# Mutating an antibody Fv against a DUF2493 protein

The target was a DUF2493 domain-containing protein from Prevotellaceae, and the binder was an antibody Fv.

Target sequence: MYIAIVGSRNAGNINLAQELEKRINIMEGDAIVSGGARGIDTLAASYAKERNLKLIELRPDYAKYGRGATFIRNRAIVEAADMVVAFWDGESRGTKYSIDYANKIGRTTLIVSI

Starting design: VH: EVQLVESGGGLVQPKGSLKLSCAASGFTFIAPRMNWVRQAPGKGLEWVARILGFGSNVVTYYADSVKDRFTISRDDSQSMLYLQMNNLKTEDTAMYYCVRSPFGYWGQGTSVTVSS VL: DIQMTQSPASLSASVGETVTITCRASGNINNRLAWFQQKQGKSPQLLVYNANNLADGVPSRFSGSGSGTQYSLKINSLQPEDFGSYYCQHSNAFSVTFGGGTKLEIK

Predicted structure:
């Protein structure tokens, strides 16, 4: 299963592994999809490494897309996923876009307040 | 709505080559997980290849039966998925389906016959 | 790699009957299992994903169940349009495995 992890560049004090594993029975052969940014994305990368899971990082292409690169990348992350887990502070517009897009295209979406 | 239309199938001799195409429509074609799945006449389904990601982040996977002979690729600007098939064998004879993951979107298939 | 053993290979039933098709994985797949229907001459269509979730537009007479290594597709009150072939599928991040299929025929 491809599990996208999205969230703000400021992770705060979140225990990402605890929040994921109480909601999802993650297993060997699953993959983590993330954006490769700071904050939640860095915690997602560490989680994948610690659990020996595949990590697929989709980074923005600023050279090609300029200021739109982050939104295009966020759409691609959701497109690649079976399930989206959003660590959302209620304010991040990038995370809100990913939630709204995931719901629009019918991906299972879990929101973790931070 | 998502639509997938395969083309490029036909009759080809063993050791020959063939390139399949899949035209995607119904939305902006950016980085979905795309697959080829085949079905030999009277047989079950066999997964062939997967592609995901975009730009410098593209990832591909292949079934062992086709590894090093087949190449999956995509052109996001034209909403096209491809399967380059080289060194074809008679056991590659099948209907080939273009499939978007999650596996809810299948094309109609294109038929490939590998025969002398 | 995970292997999928699907049974029975063929099944005869009458309209209105209830049937169950079984799929066994060679190891724990933790509900990473889908069911597909293929009518003769047509491409496959998704019925069930994540072991027990019905895909959009699939009639409620279809249901998926199971956990671990054992999974089942149940079809209540068979209709004429339900005859065809059925496949289970396991997918992980780098490979996809289909069951051998079950041909469901009218008795």
């Amino acid at each position: 299963m491809y599990i996208a992890i999205v969230g703000s560049r400021n992770a705060g004090n979140i225990n990402l592994a605890q929040e994921l594993e109480k909601r999802i029975n993650i297993m060997e052969g699953d993959a983590i999809v993330s954006g490769g940014a700071r904050g939640i994305d860095t915690l997602a990368a560490s989680y994948a490494k610690e659990r020996n899971l595949k990590l697929i990082e989709l980074r923005p292409d600023y050279a090609k897309y300029g200021r739109g690169a982050t939104f295009i990348r966020n759409r691609a992350i959701v497109e690649a996923a079976d399930m989206v887990v959003a660590f959302w502070d209620g304010e991040s517009r990038g995370t809100k876009y990913s939630i709204d897009y995931a719901n629009k295209i019918g991906r299972t979406t879990l929101i973790v307040s931070i | 709505e998502v639509q997938l239309v395969e083309s490029g199938g036909g009759l080809v001799q063993p050791k020959g080559s063939l390139k399949l195409s899949c035209a995607a429509s119904g939305f902006t074609f950016i980085a979905p997980r795309m697959n080829w799945v085949r079905q030999a006449p009277g047989k079950g389904l066999e997964w062939v290849a997967r592609i995901l990601g975009f730009g410098s982040n593209v990832v591909t996977y292949y079934a062992d039966s086709v590894k090093d002979r087949f190449t999956i690729s995509r052109d996001d600007s034209q909403s096209m998925l491809y399967l380059q098939m080289n060194n074809l064998k008679t056991e590659d004879t099948a209907m080939y389906y273009c499939v978007r993951s999650p596996f809810g979107y299948w094309g109609q298939g294109t038929s490939v016959t590998v025969s002398s | 790699d995970i292997q999928m053993t699907q049974s029975p290979a063929s099944l005869s039933a009458s309209v209105g009957e209830t049937v169950t098709i079984t799929c066994r994985a060679s190891g724990n797949i933790n509900n990473r299992l889908a069911w597909f229907q293929q009518k003769q001459g047509k491409s496959p269509q998704l019925l069930v994903y994540n072991a027990n979730n019905l895909a959009d537009g699939v009639p409620s007479r279809f249901s998926g169940s199971g956990s671990g290594t054992q999974y089942s597709l149940k079809i209540n009150s068979l209709q004429p349009e339900d005859f065809g072939s059925y496949y289970c599928q396991h997918s992980n991040a780098f490979s996809v495995t289909f069951g051998g299929g079950t041909k469901l025929e009218i008795k």

The site on the target spanned strand residues such as Y2, K54 and I56, a helical face from I72 to A80, and loops bearing N25, M27, D30, R59 and D82. Binder residues are always marked VH or VL, and unmarked residues belong to the target. Numbering is sequential along each chain.

All structures and outcomes here were computed, not measured in an experiment. Each design was built from and compared with the current lead, initially the starting design.

## Design 1: VL A93→S and VL F94→Y

Both mutations added a hydroxyl in CDR-L3. VL A93 had nestled against target Y2 and A31, its backbone hydrogen bonding to Y2 and G29, while VL F94 had leaned on K54. Predicted affinity was far lower. The Fv could not be placed reliably, leaving no contacts to show which mutation was responsible.

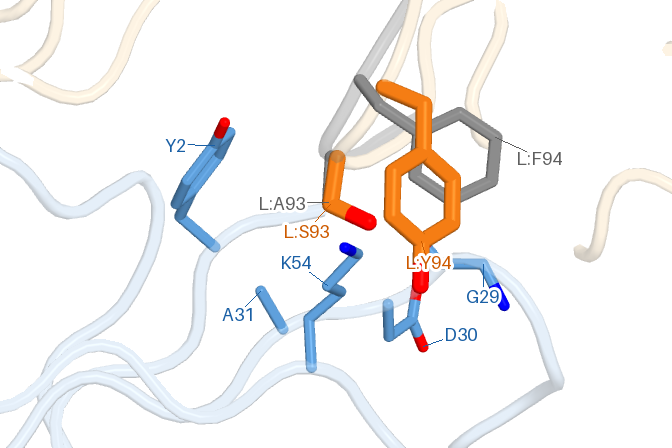
VL A93→S and VL F94→Y are overlaid on the earlier pose near target Y2, G29, A31 and K54, with old side chains gray, new ones orange and target residues blue. Throughout, dashed lines are the polar contacts of just the one model drawn; the text follows the consensus of the predictions, so the two can differ.

## Design 2: VL F94→W

The phenyl ring beside target K54 became a larger indole. Computed binding went down sharply. No dependable binding geometry emerged, so crowding by the bigger ring is only a possible explanation.

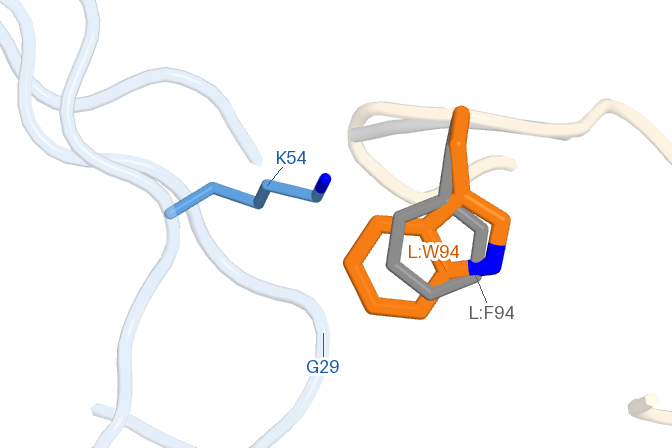
VL F94→W is superimposed on the earlier pose beside target G29 and K54.

## Design 3: VL R32→K

In CDR-L1, VL R32 had lain against target M1 and M27, hydrogen bonded to the N25 backbone and formed a salt bridge with D30. Lysine was predicted to diminish binding greatly, and the arrangement of the complex became uncertain. Charge alone was apparently insufficient: arginine's flat guanidinium can engage several partners in a way that lysine's compact amine cannot easily copy.

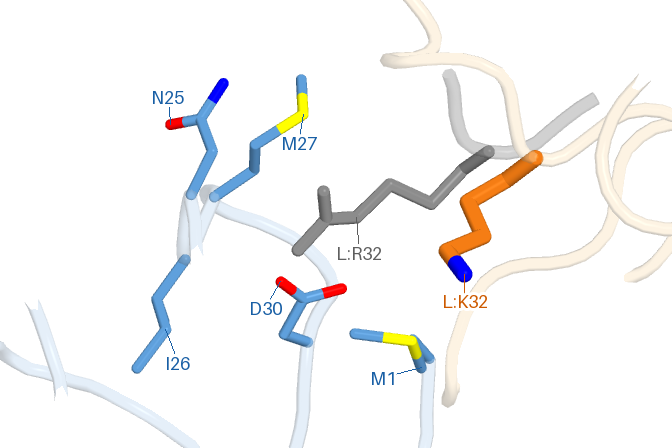
VL R32→K is shown with target M1, N25, M27 and D30.

## Design 4: VH R33→K

This CDR-H1 arginine had contacted target Y2 and A80, donated a hydrogen bond to the A80 backbone and paired with D82. The modelled interface deteriorated severely. Although there was no trustworthy pose to inspect, lysine may have been unable to reach the backbone carbonyl and the carboxylate together.

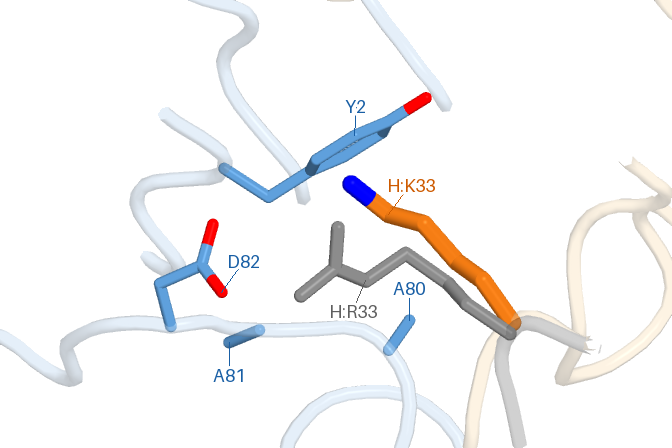
VH R33→K is laid onto the earlier pose near target Y2, A80 and D82.

## Design 5: VH F54→Y

A hydroxyl was added to the CDR-H2 ring that had rested on target helix residues R73 and A76. Predicted affinity was far higher, and this design became the current lead.

The tyrosine kept those contacts, reached L58 and R59, and hydrogen bonded to the R59 backbone. Elsewhere, VH A31 met E79, while VH N57 let go of L58. The hydroxyl probably tied the ring to the target's loop without sacrificing its fit against the helix.

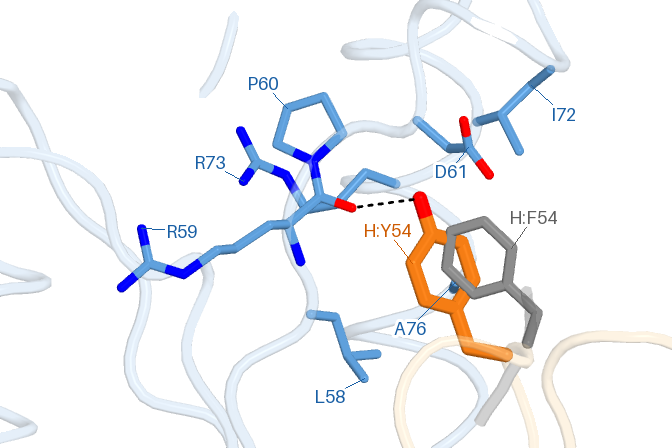
VH F54→Y appears among target L58, R59, R73 and A76.

## Design 6: VH I30→S and VL I29→G

VH I30 had only grazed target Y65 and I72, and VL I29 had brushed M27. Shrinking both was expected to reduce affinity drastically. No reliable pose remained, and such faint contacts do not explain the loss. One possibility is that an isoleucine supported its own loop, but neither mutation was tried alone.

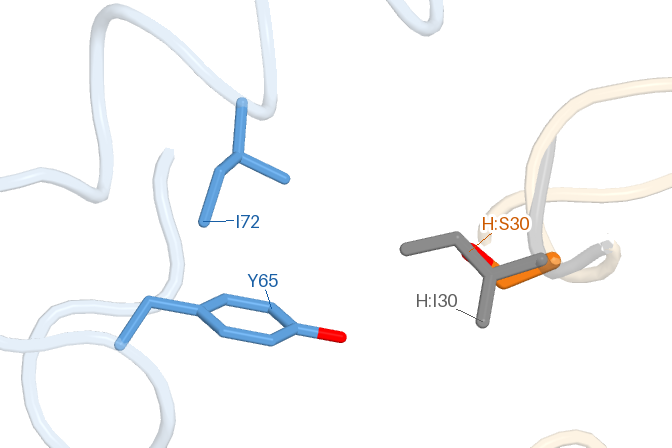
VH I30→S is overlaid on the earlier pose beside target Y65 and I72.

## Design 7: VH L52→D

A carboxylate replaced the CDR-H2 leucine that had sat against target Y2 and I56. Computed binding went down.

The aspartate retained both neighbors, hydrogen bonded to Y2 and formed a salt bridge with K54. VH I30, VH R33 and VH Y61 gained contacts too, but VH A31 lost A76 and E79, and VH Y54 lost R73. Stripping water from a charge beside a hydrophobic patch, along with the shift at the helix, may have cost more than the new bonds returned.

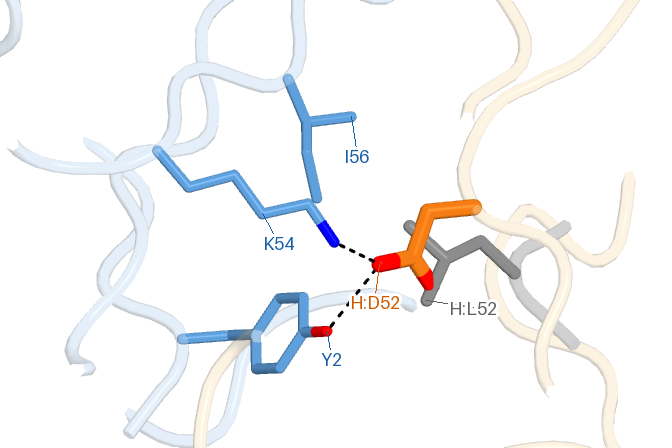
VH L52→D is shown with target Y2, K54 and I56.

## Design 8: VL R32→V

A short, branched side chain replaced the arginine that had engaged target M1, N25, M27 and D30. Predicted affinity was much lower. Valine made no consistent contact with the target, presumably because it lacked both the reach and the polar groups this position needed.

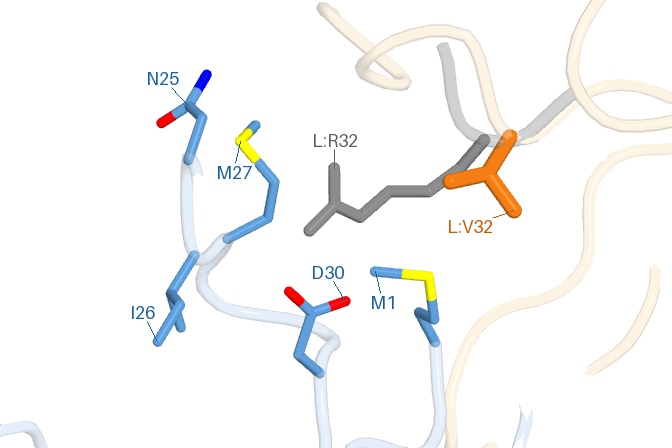
VL R32→V appears near target M1, N25, M27 and D30.

## Design 9: VH Y54→H

The tyrosine had touched target L58, R59, R73 and A76 and hydrogen bonded to the R59 backbone. With histidine, the modelled interface deteriorated greatly, and the Fv's position was unresolved. Histidine is also aromatic and can donate a hydrogen bond, but it was probably too short to span the helix and loop.

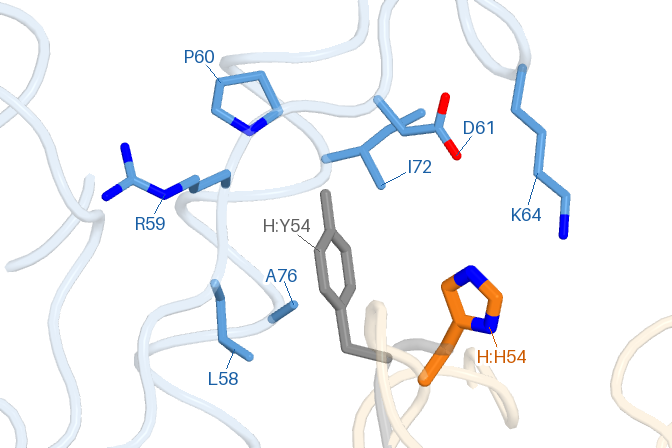
VH Y54→H is superimposed on the earlier pose near target L58, R59 and A76.

## Design 10: VH I30→W and VL N30→Q

VH I30 had skimmed target Y65 and I72, while VL N30 had rested against N25 and M27. Enlarging both was predicted to diminish binding. The tryptophan settled on I72, and the glutamine still touched N25 and M27. These contacts neither explain the decline nor single out a mutation.

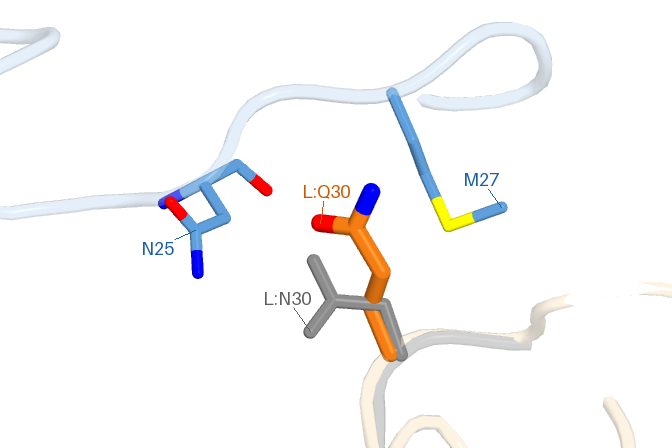
VL N30→Q is shown beside target N25 and M27.

## Design 11: VL F94→E

In the current lead, VL F94 had contacted target G29 and K54. Glutamate left predicted affinity about the same and was not carried forward. It gave up G29 but stayed against K54 and formed a salt bridge with it, while VH Y61 also reached that lysine. Charge pairing seemingly made up for the missing ring.

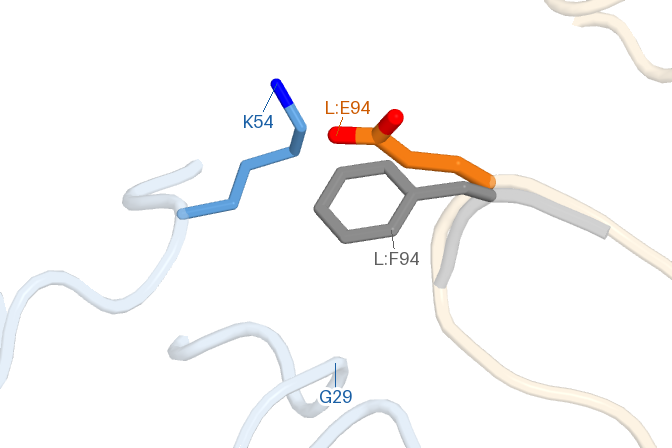
VL F94→E appears next to target G29 and K54.

## Design 12: VH L52→V and VL F94→D

VH L52, against target Y2 and I56, was shortened, and VL F94, against G29 and K54, became acidic. Computed binding went up, making this design the current lead.

Valine preserved the leucine's contacts, and aspartate formed a salt bridge with K54. CDR-H1 also readjusted: VH P32 met A76, E79 and A80 as VH A31 withdrew from A76 and E79. The smaller side chains may have let the Fv seat more snugly, although neither mutation can be credited separately.

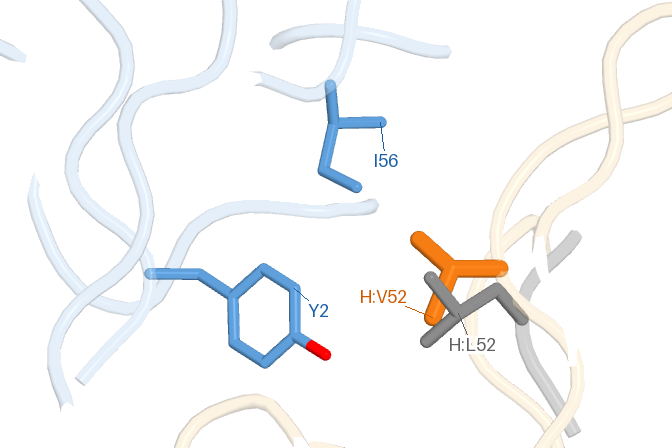
VH L52→V is shown against target Y2 and I56.

## Design 13: VL R32→K and VL D94→I

Both old residues had made salt bridges, VL R32 with target D30 and VL D94 with K54, and the arginine had also engaged M1, N25 and M27. The pair was expected to reduce affinity.

Lysine retained only M1, and isoleucine touched K54 without a charge to offer. VL N30 lost N25 and VH P102 lost R107, though VH R50 gained a hydrogen bond to Y2 and VH N57 reached L58 and the R59 backbone. The lost polar interactions plausibly outweighed these gains, with each mutation's share unknown.

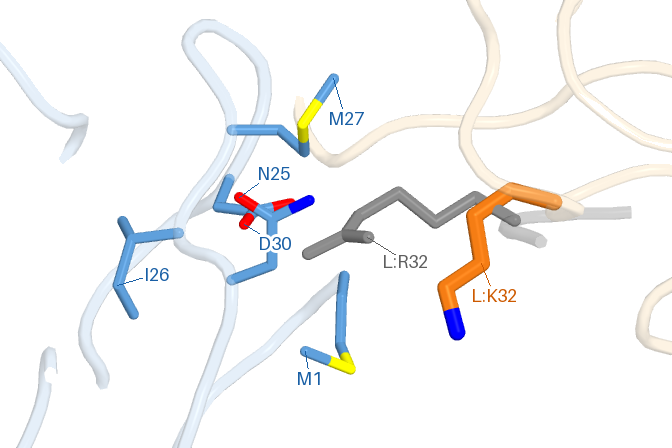
VL R32→K is drawn with target M1, N25, M27 and D30.

## Design 14: VH R100→K

This CDR-H3 arginine had formed a salt bridge with target E79. Computed binding was essentially unchanged, so the current lead stayed. Lysine kept the bridge, although it lay near the like charge of R107, and VH R50 gained a hydrogen bond to Y2. Unlike VH R33 and VL R32, this position apparently needed little more than a positive charge.

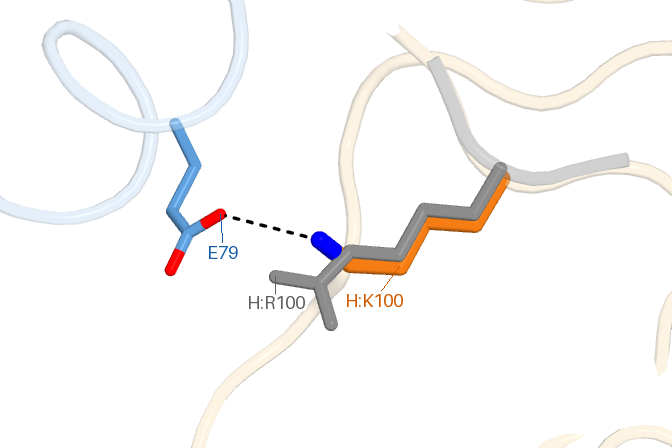
VH R100→K appears beside target E79.

## Design 15: VL S91→L

VL S91 in CDR-L3 had made only glancing contact with target M1. Predicted affinity held steady with leucine, which was not adopted. The larger side chain still only brushed M1, suggesting that its extra hydrophobic surface went largely unused.

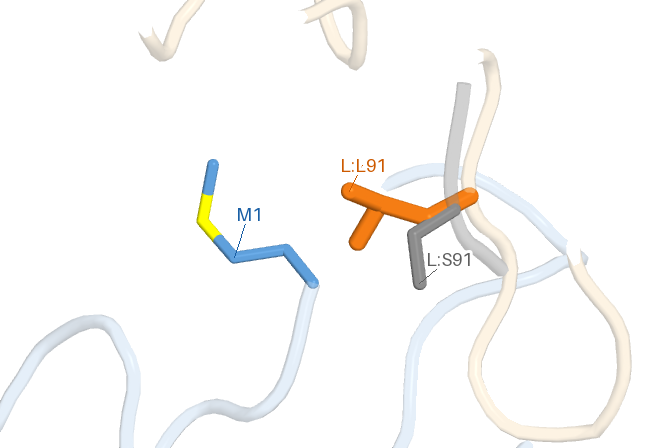
VL S91→L is shown near target M1.

## Design 16: VH F103→Q and VL N92→G

VH F103 in CDR-H3 had lacked any persistent target contact, whereas VL N92 had leaned on G29. The modelled interface was about as good as before, and the current lead was retained.

Glutamine grazed E79 and R107, and glycine skimmed Y2 and G29. VH R50 hydrogen bonded to Y2, and VL A93 reached D30. Neither original side chain seemed essential, although opposing effects could have cancelled.

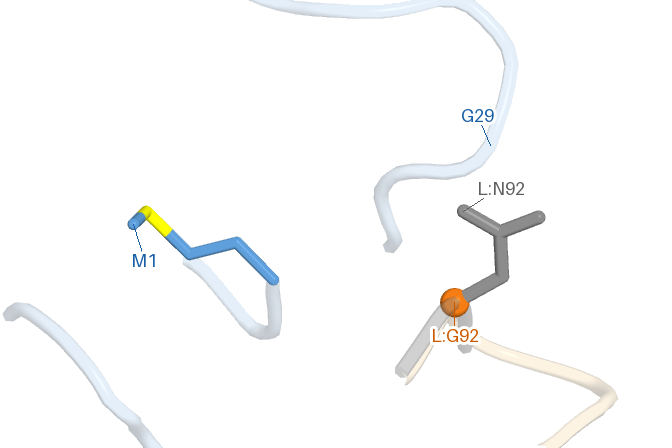
VL N92→G is drawn with target M1 and G29.

## Design 17: VH I30→P

In the current lead, VH I30 had rested on target A76. Proline made no appreciable difference to computed binding and was not kept. It touched Y65, I72 and E79 only lightly, which suggests that the isoleucine's contact with the helix contributed little.

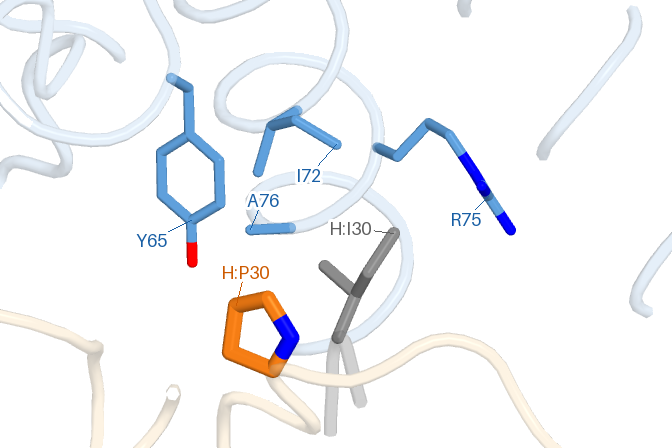
VH I30→P appears near target Y65, I72 and A76.

## Design 18: VL R32→T and VL A93→L

VL R32 had engaged target M1, N25, M27 and D30. VL A93 had fitted against Y2, A31 and K54, with hydrogen bonds from its backbone to Y2 and G29. Predicted affinity was far lower.

Threonine made no lasting target contact. Leucine kept Y2 and A31 and reached D30, but lost K54 and the bond to G29. VL N30 also released N25 and VH Y54 left R73, while VH I30 met Y65 and the VH D76 backbone bonded to K64. Given the other replacements of VL R32, losing the arginine could account for the drop, so the leucine's own effect remained unclear.

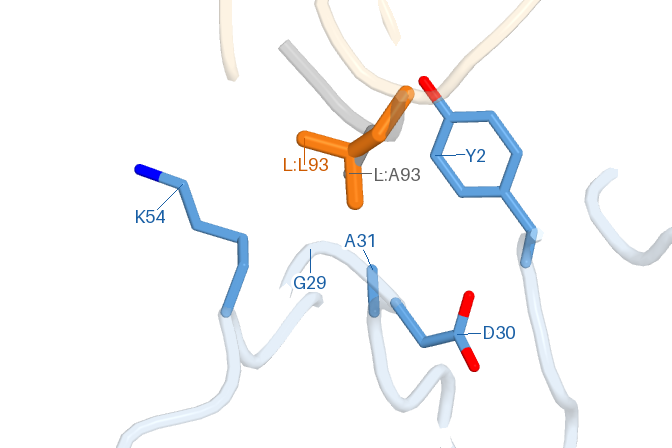
VL A93→L is shown among target Y2, G29, D30, A31 and K54.

## The final design: VH L52→V, VH F54→Y and VL F94→D

Design 12 was the best overall, with a confidently modelled interface and far higher predicted affinity than the starting design.

Final sequence: VH: EVQLVESGGGLVQPKGSLKLSCAASGFTFIAPRMNWVRQAPGKGLEWVARIVGYGSNVVTYYADSVKDRFTISRDDSQSMLYLQMNNLKTEDTAMYYCVRSPFGYWGQGTSVTVSS VL: DIQMTQSPASLSASVGETVTITCRASGNINNRLAWFQQKQGKSPQLLVYNANNLADGVPSRFSGSGSGTQYSLKINSLQPEDFGSYYCQHSNADSVTFGGGTKLEIK

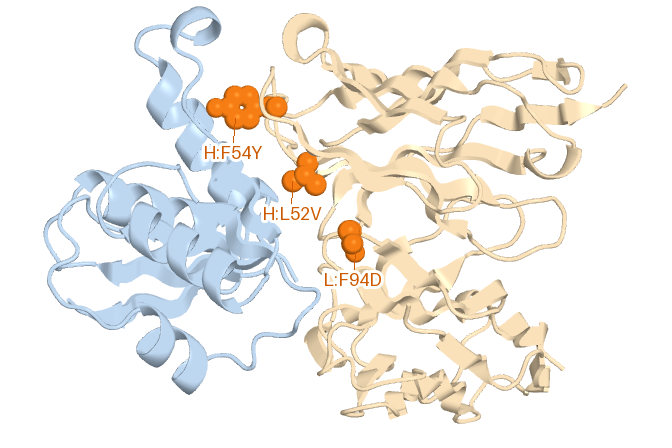
The whole final complex is shown with the target pale blue, the binder pale orange and the side chains that differ from the start as orange spheres.

## What this target wants from a binder

The predictions favored arginines at VL 32 and VH 33, where each combined a salt bridge, to target D30 or D82 respectively, with a hydrogen bond to the target backbone and close packing. At VH 54 they favored tyrosine, whose ring lay on the helix while its hydroxyl reached the R59 backbone.

They also favored a modest hydrophobic residue at VH 52, against Y2 and I56, together with a short acid at VL 94, facing K54, a benefit seen only as a pair. Alanine remained the safest choice at VL 93, though it was never varied alone. Either arginine or lysine served at VH 100 opposite E79, and the mutations tried at VL 91, VL 92 and VH 103 offered no gain.

The predictions argued against replacing VL R32 or VH R33, even with lysine, and against histidine at VH 54, aspartate at VH 52 or tryptophan at VL 94. A new polar bond appeared most useful when the packing around it was preserved.